The binder covers a surface of a MOSC domain-containing protein from Clostridiaceae that is made mostly of loops, with a few strand residues. Lysines and arginines dominate it, interspersed with acidic and hydrophobic side chains. All structures and binding effects here are computed predictions, and none of these binders has been made or assayed.

Target sequence: MSRLIKIRLEDVSGNELDLKEVEVVKGGGIKGSYKKGKELLDCAVYFDEPLNPKGLCSKRYKYNILLDEKLDLKLGQIFKIGQINFEVVRKKECFKECILVQDGSYCPLRSAVFIRAIQDGVIKIGDEIKL

Starting minibinder, 90 residues: GKKMKKLIQRILDQAKEFVARKLKEKGKDGIVQKVQDTLEDAGKKVTPDTIKKAIDKVKKILKDNKVDEIVQEEIVDRGLMALDFIEDNQ

The two are predicted to dock like this:
Amino acid sequence: MSRLIKIRLEDVSGNELDLKEVEVVKGGGIKGSYKKGKELLDCAVYFDEPLNPKGLCSKRYKYNILLDEKLDLKLGQIFKIGQINFEVVRKKECFKECILVQDGSYCPLRSAVFIRAIQDGVIKIGDEIKL
Amino acid sequence: GKKMKKLIQRILDQAKEFVARKLKEKGKDGIVQKVQDTLEDAGKKVTPDTIKKAIDKVKKILKDNKVDEIVQEEIVDRGLMALDFIEDNQ
């Protein structure tokens, strides 16, 4: 059973926050989530903690939502977190010049997707993922 | 060194190819050359400042031509990752 296990965001001042429960906005991401002072229009979903990231995008990509199981989510796919429907609006594309791609090494960021809520609502740690 | 300069140029070339592909997929063929010229000019003197300015110019071109907002974010993110790499290796 795949579940939401961490929620993380950057506030308008650049502080990183770990949250147990957040509001999501129809057509957008997590309310109050920013990237360098600009409100995010989606939220990043990871499937593994990016510990000691060494890839080309390591300083740029941070997750908002961490799931406990890797899912093969496809562009345009609709799925639920708790009671809230989301759409996959973008998938990460790696630079082929990245050393982790060249070496065939594991990268926790490779499978990242970006999603938008279809409706306003609340999601929280422990929410079940339904495909 | 020499390998790093070559790697930086290949990353910029990949970014140019990425942007062109995304714009063509969205029927925005008419602005591809303008975006490519902006990136080409930045590639002549690769510094964090020239790349930042190029990203800002590209963002304006995309917005002015009503490119899909998600595509704008994809393109800007690509440029910012290239910028991060350049900043770390200058």
């Amino acid at each position: 059973m795949s579940r939401l296990i961490k929620i993380r965001l950057e506030d308008v001042s650049g502080n990183e926050l770990d949250l147990k429960e957040v509001e999501v906005v129809k057509g957008g991401g997590i309310k109050g989530s920013y990237k360098k002072g600009k409100e995010l229009l989606d939220c990043a979903v990871y499937f593994d903690e990016p510990l000691n990231p060494k890839g080309l995008c390591s300083k740029r990509y941070k997750y908002n939502i961490l799931l406990d199981e890797k899912l093969d989510l496809k562009l345009g796919q609709i799925f639920k977190i708790g009671q809230i429907n989301f759409e996959v609006v973008r998938k990460k594309e790696c630079f082929k010049e990245c050393i982790l791609v060249q070496d065939g090494s594991y990268c926790p960021l490779r499978s990242a997707v970006f999603i938008r809520a279809i409706q306003d609502g609340v999601i929280k740690i422990g929410d079940e993922i339904k495909l | 060194g020499k390998k790093m300069k070559k790697l930086i140029q290949r990353i910029l070339d990949q970014a140019k190819e990425f942007v062109a592909r995304k714009l063509k997929e969205k029927g925005k063929d008419g602005i591809v050359q303008k975006v490519q010229d902006t990136l080409e000019d930045a590639g002549k003197k690769v510094t964090p400042d020239t790349i930042k300015k190029a990203i800002d110019k590209v963002k304006k071109i995309l917005k002015d031509n009503k490119v899909d907002e998600i595509v704008q974010e994809e393109i800007v993110d690509r440029g910012l990752m290239a910028l991060d790499f350049i900043e770390d290796n200058q």

Binder helix 1 lies along the target loop from Glu93 to Glu97, while helix 4 runs past target Arg116, Arg90, Arg60 and Leu56. Mutations are always in the binder, and each mutant is built on and compared with the working design, the best so far.

R21N+E73H is a far poorer predicted binder, with no reliable placement on the target. Binder Arg21 forms a salt bridge with target Glu93, which neutral asparagine cannot do. Binder Glu73 rests on target Leu41, near the like charge of Asp42. Either loss could matter, and neither mutation is kept.

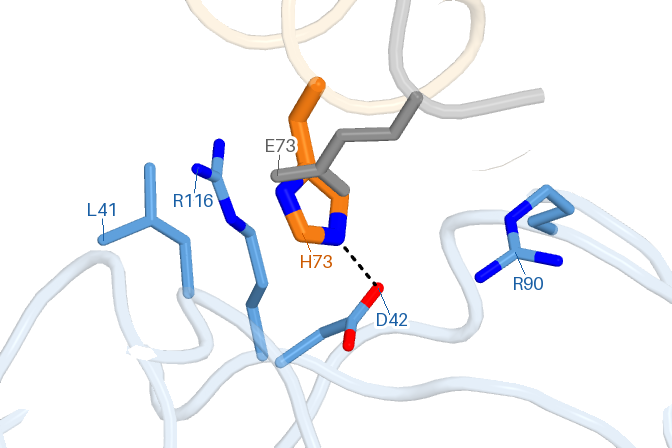
E73H, with the old side chain in gray, the new in orange, and target Leu41, Asp42, Arg90 and Arg116 in blue. Throughout, dashed lines are the polar contacts of just the one model drawn; the discussion ignores those that don't recur across predictions.

With I70D+D88E, the modelled interface deteriorates sharply and the binding mode becomes uncertain. Binder Ile70 offers a hydrophobic surface to target Val89 and Arg116, and Asp88 pairs with target Lys59. Since glutamate preserves that charge, putting a carboxylate in place of isoleucine seems the likelier problem.

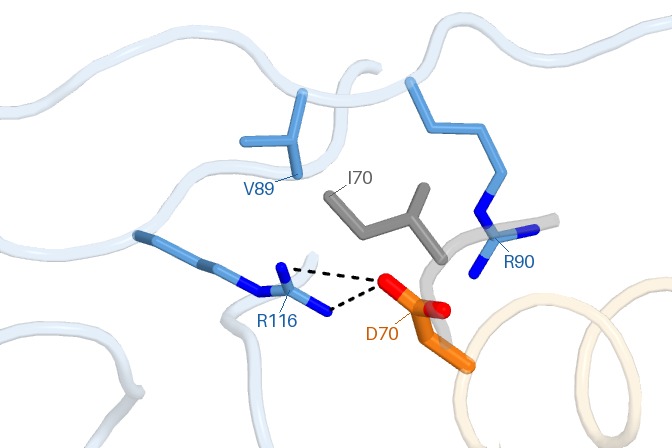
I70D beside target Val89, Arg90 and Arg116.

R10K+L80E leaves predicted binding about the same. Binder Lys10 still touches target Glu97 but lacks arginine's salt bridge, while binder Glu80 keeps leucine's contact with target Arg60 and adds a salt bridge there. The loss and gain may cancel, and the working design stays as it is.

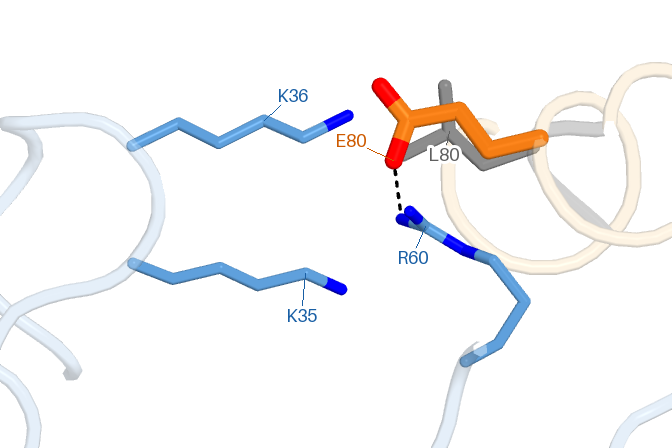
L80E with target Lys35, Lys36 and Arg60.

D77N+L80S gives a poorer predicted binder. Binder Asp77 forms salt bridges with target Lys35 and Arg90, whereas asparagine, similar in shape but uncharged, only grazes Arg90. Serine at binder position 80 hardly reaches target Arg60, where leucine packs. Lost charge and lost packing probably both count.

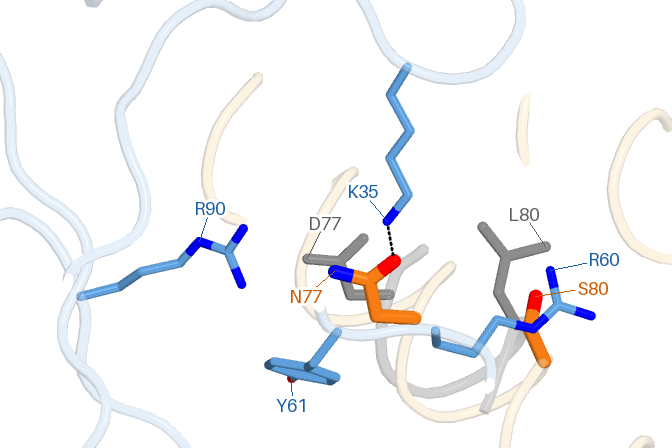
D77N+L80S among target Lys35, Arg60, Tyr61 and Arg90.

Under R21Y+E73R, the modelled interface deteriorates greatly, leaving no trustworthy arrangement of the complex. Tyrosine cannot replace the salt bridge from binder Arg21 to target Glu93. Arginine at position 73 might attract target Asp42, but it also brings positive charge to a largely basic surface.

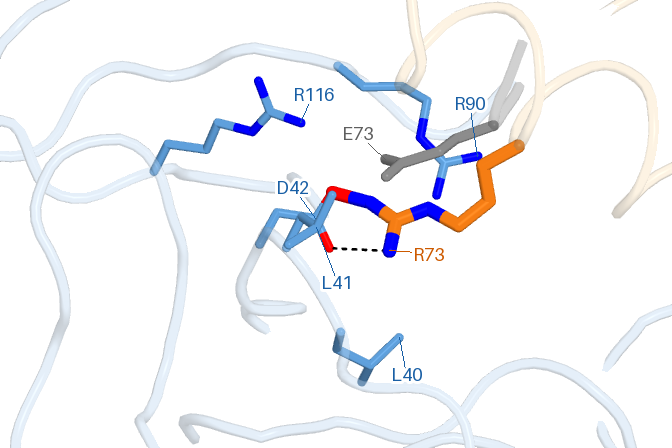
E73R near target Leu41, Asp42, Arg90 and Arg116.

E74K+D77Y is a much poorer predicted binder and cannot be placed with confidence. In the working design, binder Glu74 lies against target Arg90, and Asp77 pairs with that arginine and target Lys35. Reversing one charge and replacing the other with a bulky ring plausibly spoils this electrostatic match.

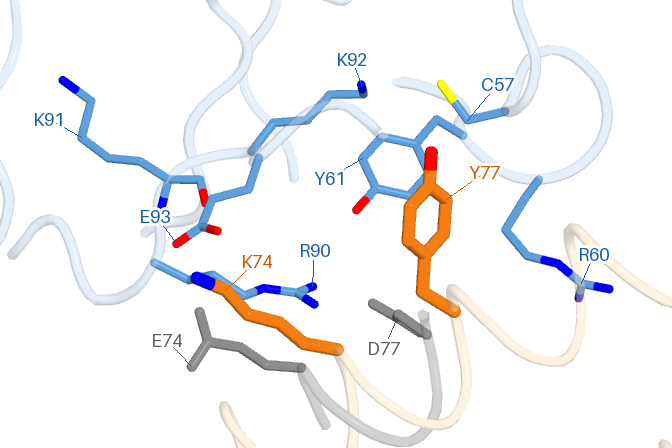
E74K+D77Y laid onto the earlier design's pose, with target Arg60, Arg90, Lys92 and Glu93.

With Q14D+M81D, the modelled interface improves. Binder Asp14 retains glutamine's contact with target Phe95 and adds a hydrogen bond to the backbone of Lys96, although it also meets the like-charged Glu97. Binder Met81 packs against target Cys57, Arg60, Tyr61 and Phe95. Aspartate keeps these neighbours, now making a salt bridge to Arg60 and a hydrogen bond to Tyr61, so it seems to exploit polar groups that methionine only touches.

Elsewhere, binder Glu17 pairs with target Lys96 and binder Glu69 with target Arg116. Against that, binder Asp84 loses its bridge to target Arg60, and binder Glu74 nears the like charge of target Glu93. The mutations cannot be credited separately, and both enter the working design.

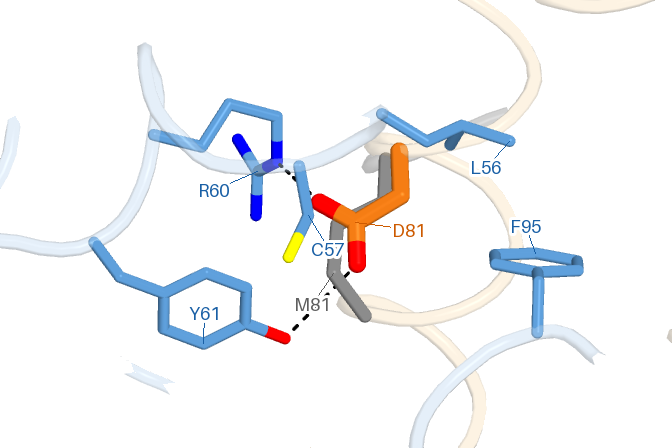
M81D among target Leu56, Cys57, Arg60, Tyr61 and Phe95.

D14E+D77A makes a far poorer predicted binder. Binder Glu14 preserves the hydrogen bond to the backbone of target Lys96. Alanine at position 77 merely touches target Arg90, giving up aspartate's salt bridges to Lys35, Arg60 and Arg90, which is probably the greater cost. The binder shifts, and its Arg21 and Lys22 lose target Glu93 while its Glu69 loses target Arg116. New bridges, from binder Arg10 to target Glu97 and binder Asp81 to target Arg90, do not compensate.

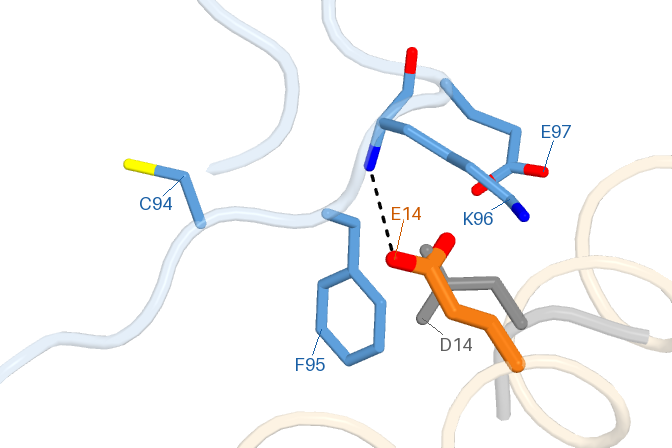
D14E beside target Cys94, Phe95, Lys96 and Glu97.

For D14Y+R21N+E69Q+A82W, the modelled interface deteriorates severely, and no dependable pose emerges. The mutations remove the binder side chains that bond to the target's Lys96 backbone, Glu93 and Arg116. Tryptophan may also crowd target Phe95, which binder Ala82 just brushes. No single cause can be picked out.

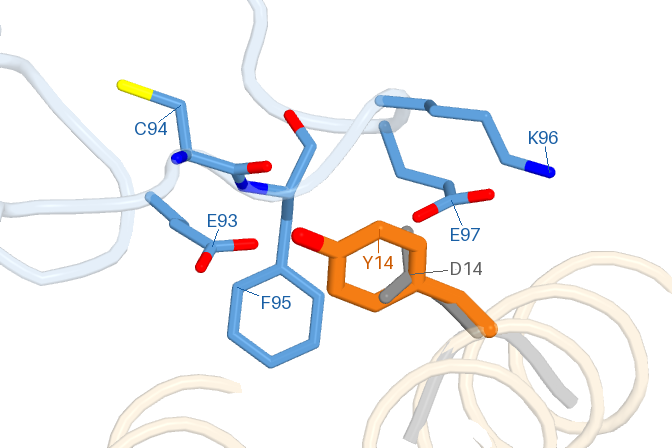
D14Y laid onto the earlier design's pose, with target Glu93, Phe95, Lys96 and Glu97.

I11H+R78V is a much poorer predicted binder whose position on the target is unresolved. Binder Ile11 nestles against target Leu56, Phe95 and Glu97, a partly hydrophobic site that may suit histidine badly. Binder Arg78 lies on target Phe95 and hydrogen-bonds to the backbone of Glu93, which valine's side chain cannot do.

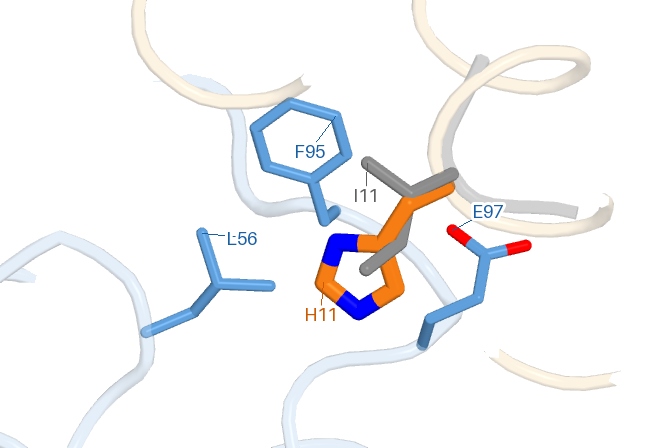
I11H laid onto the earlier design's pose, with target Leu56, Phe95 and Glu97.

With I70D+D77M, the modelled interface deteriorates markedly and the binder sits in a different pose. Binder Ile70 contacts target Val89, Arg90 and Arg116, but Asp70 finds no lasting partner. Binder Met77 lies against target Lys38 and Leu40, without aspartate's salt bridges. Helix 4 appears to lose the anchors that set its position.

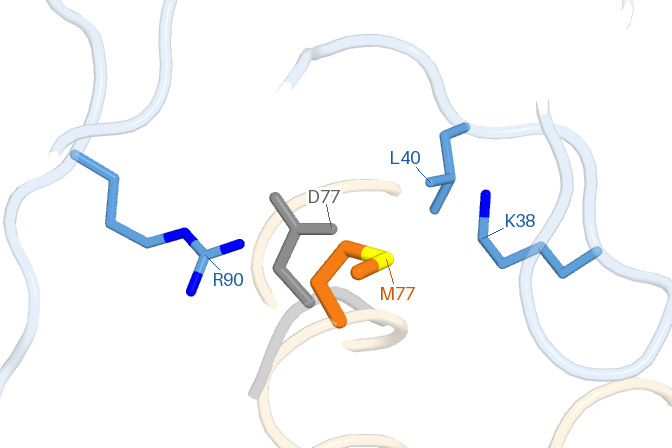
D77M with target Lys38, Leu40 and Arg90, the old binder laid onto the new pose.

E69D+I70D yields a poorer predicted binder. Here binder Asp70 does form a salt bridge with target Arg116, but isoleucine's packing is gone. Binder Asp69 holds neither of glutamate's target partners, Leu41 and Arg116. The bridge has in effect moved along by one residue, apparently at the price of hydrophobic contact.

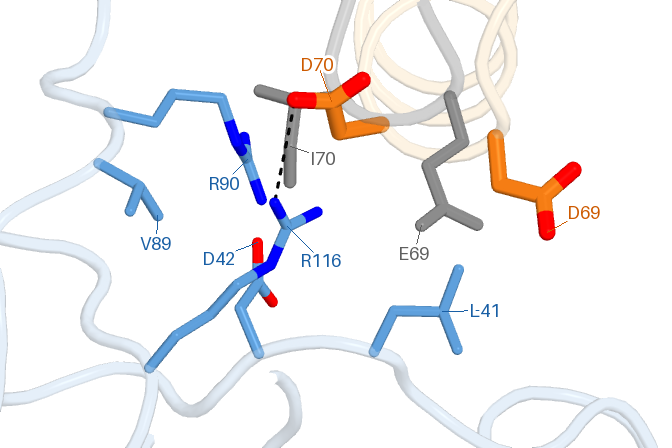
E69D+I70D near target Leu41, Val89, Arg90 and Arg116.

R10K+R78Q is a better predicted binder. Binder Lys10 touches target Glu97 just as arginine does in the working design. Binder Gln78 keeps the contact with target Phe95 and the hydrogen bond to the Glu93 backbone, and adds a hydrogen bond to Lys92, though binder Asp81 slips off target Phe95. A neutral amide can accept a bond from lysine where arginine would repel it, which suggests, without isolating it, that position 78 supplies the gain. Both mutations are carried forward.

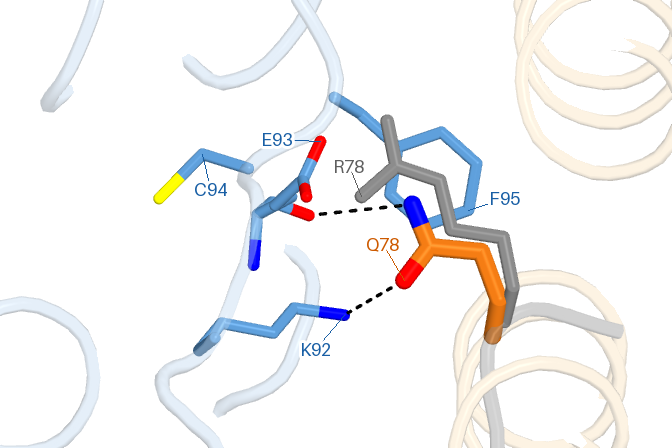
R78Q beside target Lys92, Glu93, Cys94 and Phe95.

After A15L+D88Y, predicted binding is essentially unchanged. Binder Leu15 packs against target Phe95, which alanine scarcely reaches, and binder Tyr88 trades aspartate's salt bridge with target Lys59 for contact with Leu56. Among other adjustments, binder Asp81 gains a hydrogen bond to target Tyr61, while binder Ile11 leaves target Leu56 and binder Asp14 loses its bond to the target backbone. The exchanges seem to balance, and the mutant is set aside.

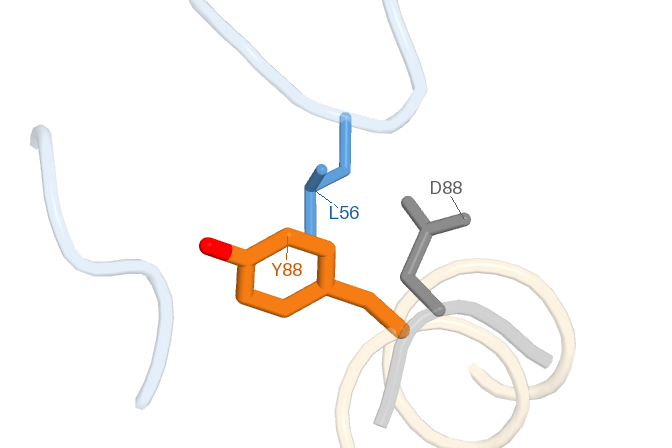
D88Y with target Leu56, the old binder laid onto the new pose.

In R21K+E69F+E73Y+D77Y, the modelled interface deteriorates drastically, with no convincing placement of the binder. Aromatic rings replace binder Glu69, which rests on target Leu41, the lightly engaged Glu73, and Asp77, which pairs with target Lys35, Arg60 and Arg90. Lysine preserves the charge facing target Glu93, so stripping acids from helix 4 is the more plausible cause.

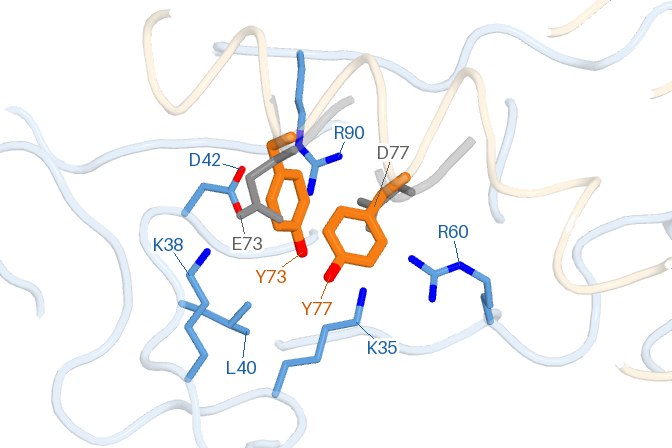
E73Y+D77Y laid onto the earlier design's pose, with target Lys35, Lys38, Arg60 and Arg90.

With V32I+D64K+E69D+L80E, the modelled interface improves. Binder Asp69 keeps the contact with target Leu41 and makes a salt bridge to Arg116, which Glu69 no longer does in the working design. This time its neighbour Ile70 is intact, which may explain the contrast with E69D+I70D. Binder Glu80 exchanges leucine's packing on target Arg60 for a salt bridge to Lys35, while binder Asp88 loses packing on target Lys59 but remains paired with it. Binder positions 32 and 64, in helices 2 and 3, have no persistent target contact before or after, so contacts cannot explain any part they play. All four mutations are kept.

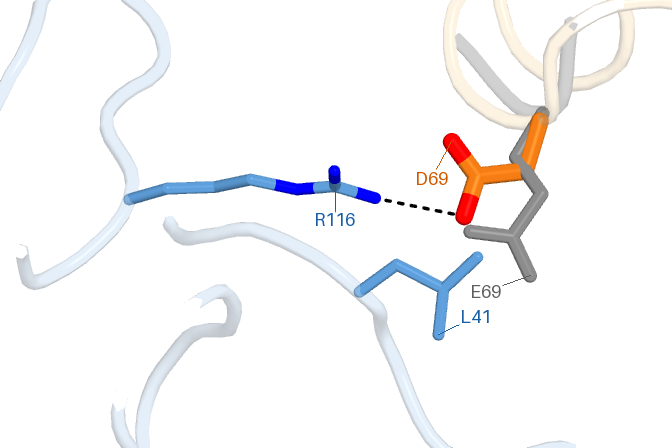
E69D with target Leu41 and Arg116.

This mutant is the best overall, carrying R10K+Q14D+V32I+D64K+E69D+R78Q+L80E+M81D. It is a far better predicted binder than the start, and its interface is modelled with confidence.

Final sequence: GKKMKKLIQKILDDAKEFVARKLKEKGKDGIIQKVQDTLEDAGKKVTPDTIKKAIDKVKKILKKNKVDDIVQEEIVDQGEDALDFIEDNQ

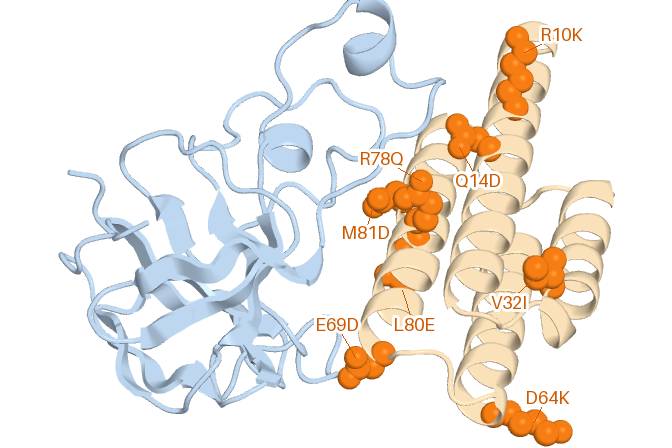
The whole final complex, with the target in pale blue, the binder in pale orange and side chains that differ from the start as orange spheres.

Because every mutant combines mutations, the preferences of single positions are inferred. The predictions favor an acidic face on binder helix 4, centred on Asp77 against target Lys35, Arg60 and Arg90. Every mutant that replaces this aspartate fares worse. Binder Asp69, Glu80 and Asp81 extend that face toward target Arg116, Lys35, and Arg60 with Lys92, respectively, while position 88 seems more tolerant. Alongside the acids, the models favor aliphatic side chains at binder position 70, against target Val89, and position 11, against target Leu56 and Phe95.

Along the target loop from Lys92 to Glu97, they favor hydrogen-bonding side chains, as in binder Asp14 and Gln78, and binder Arg21 opposite target Glu93. The changes to avoid, on these predictions, are removing the charge at position 77, putting aspartate at 70, giving up Arg21, and replacing the acids from 69 to 77 with basic or aromatic side chains.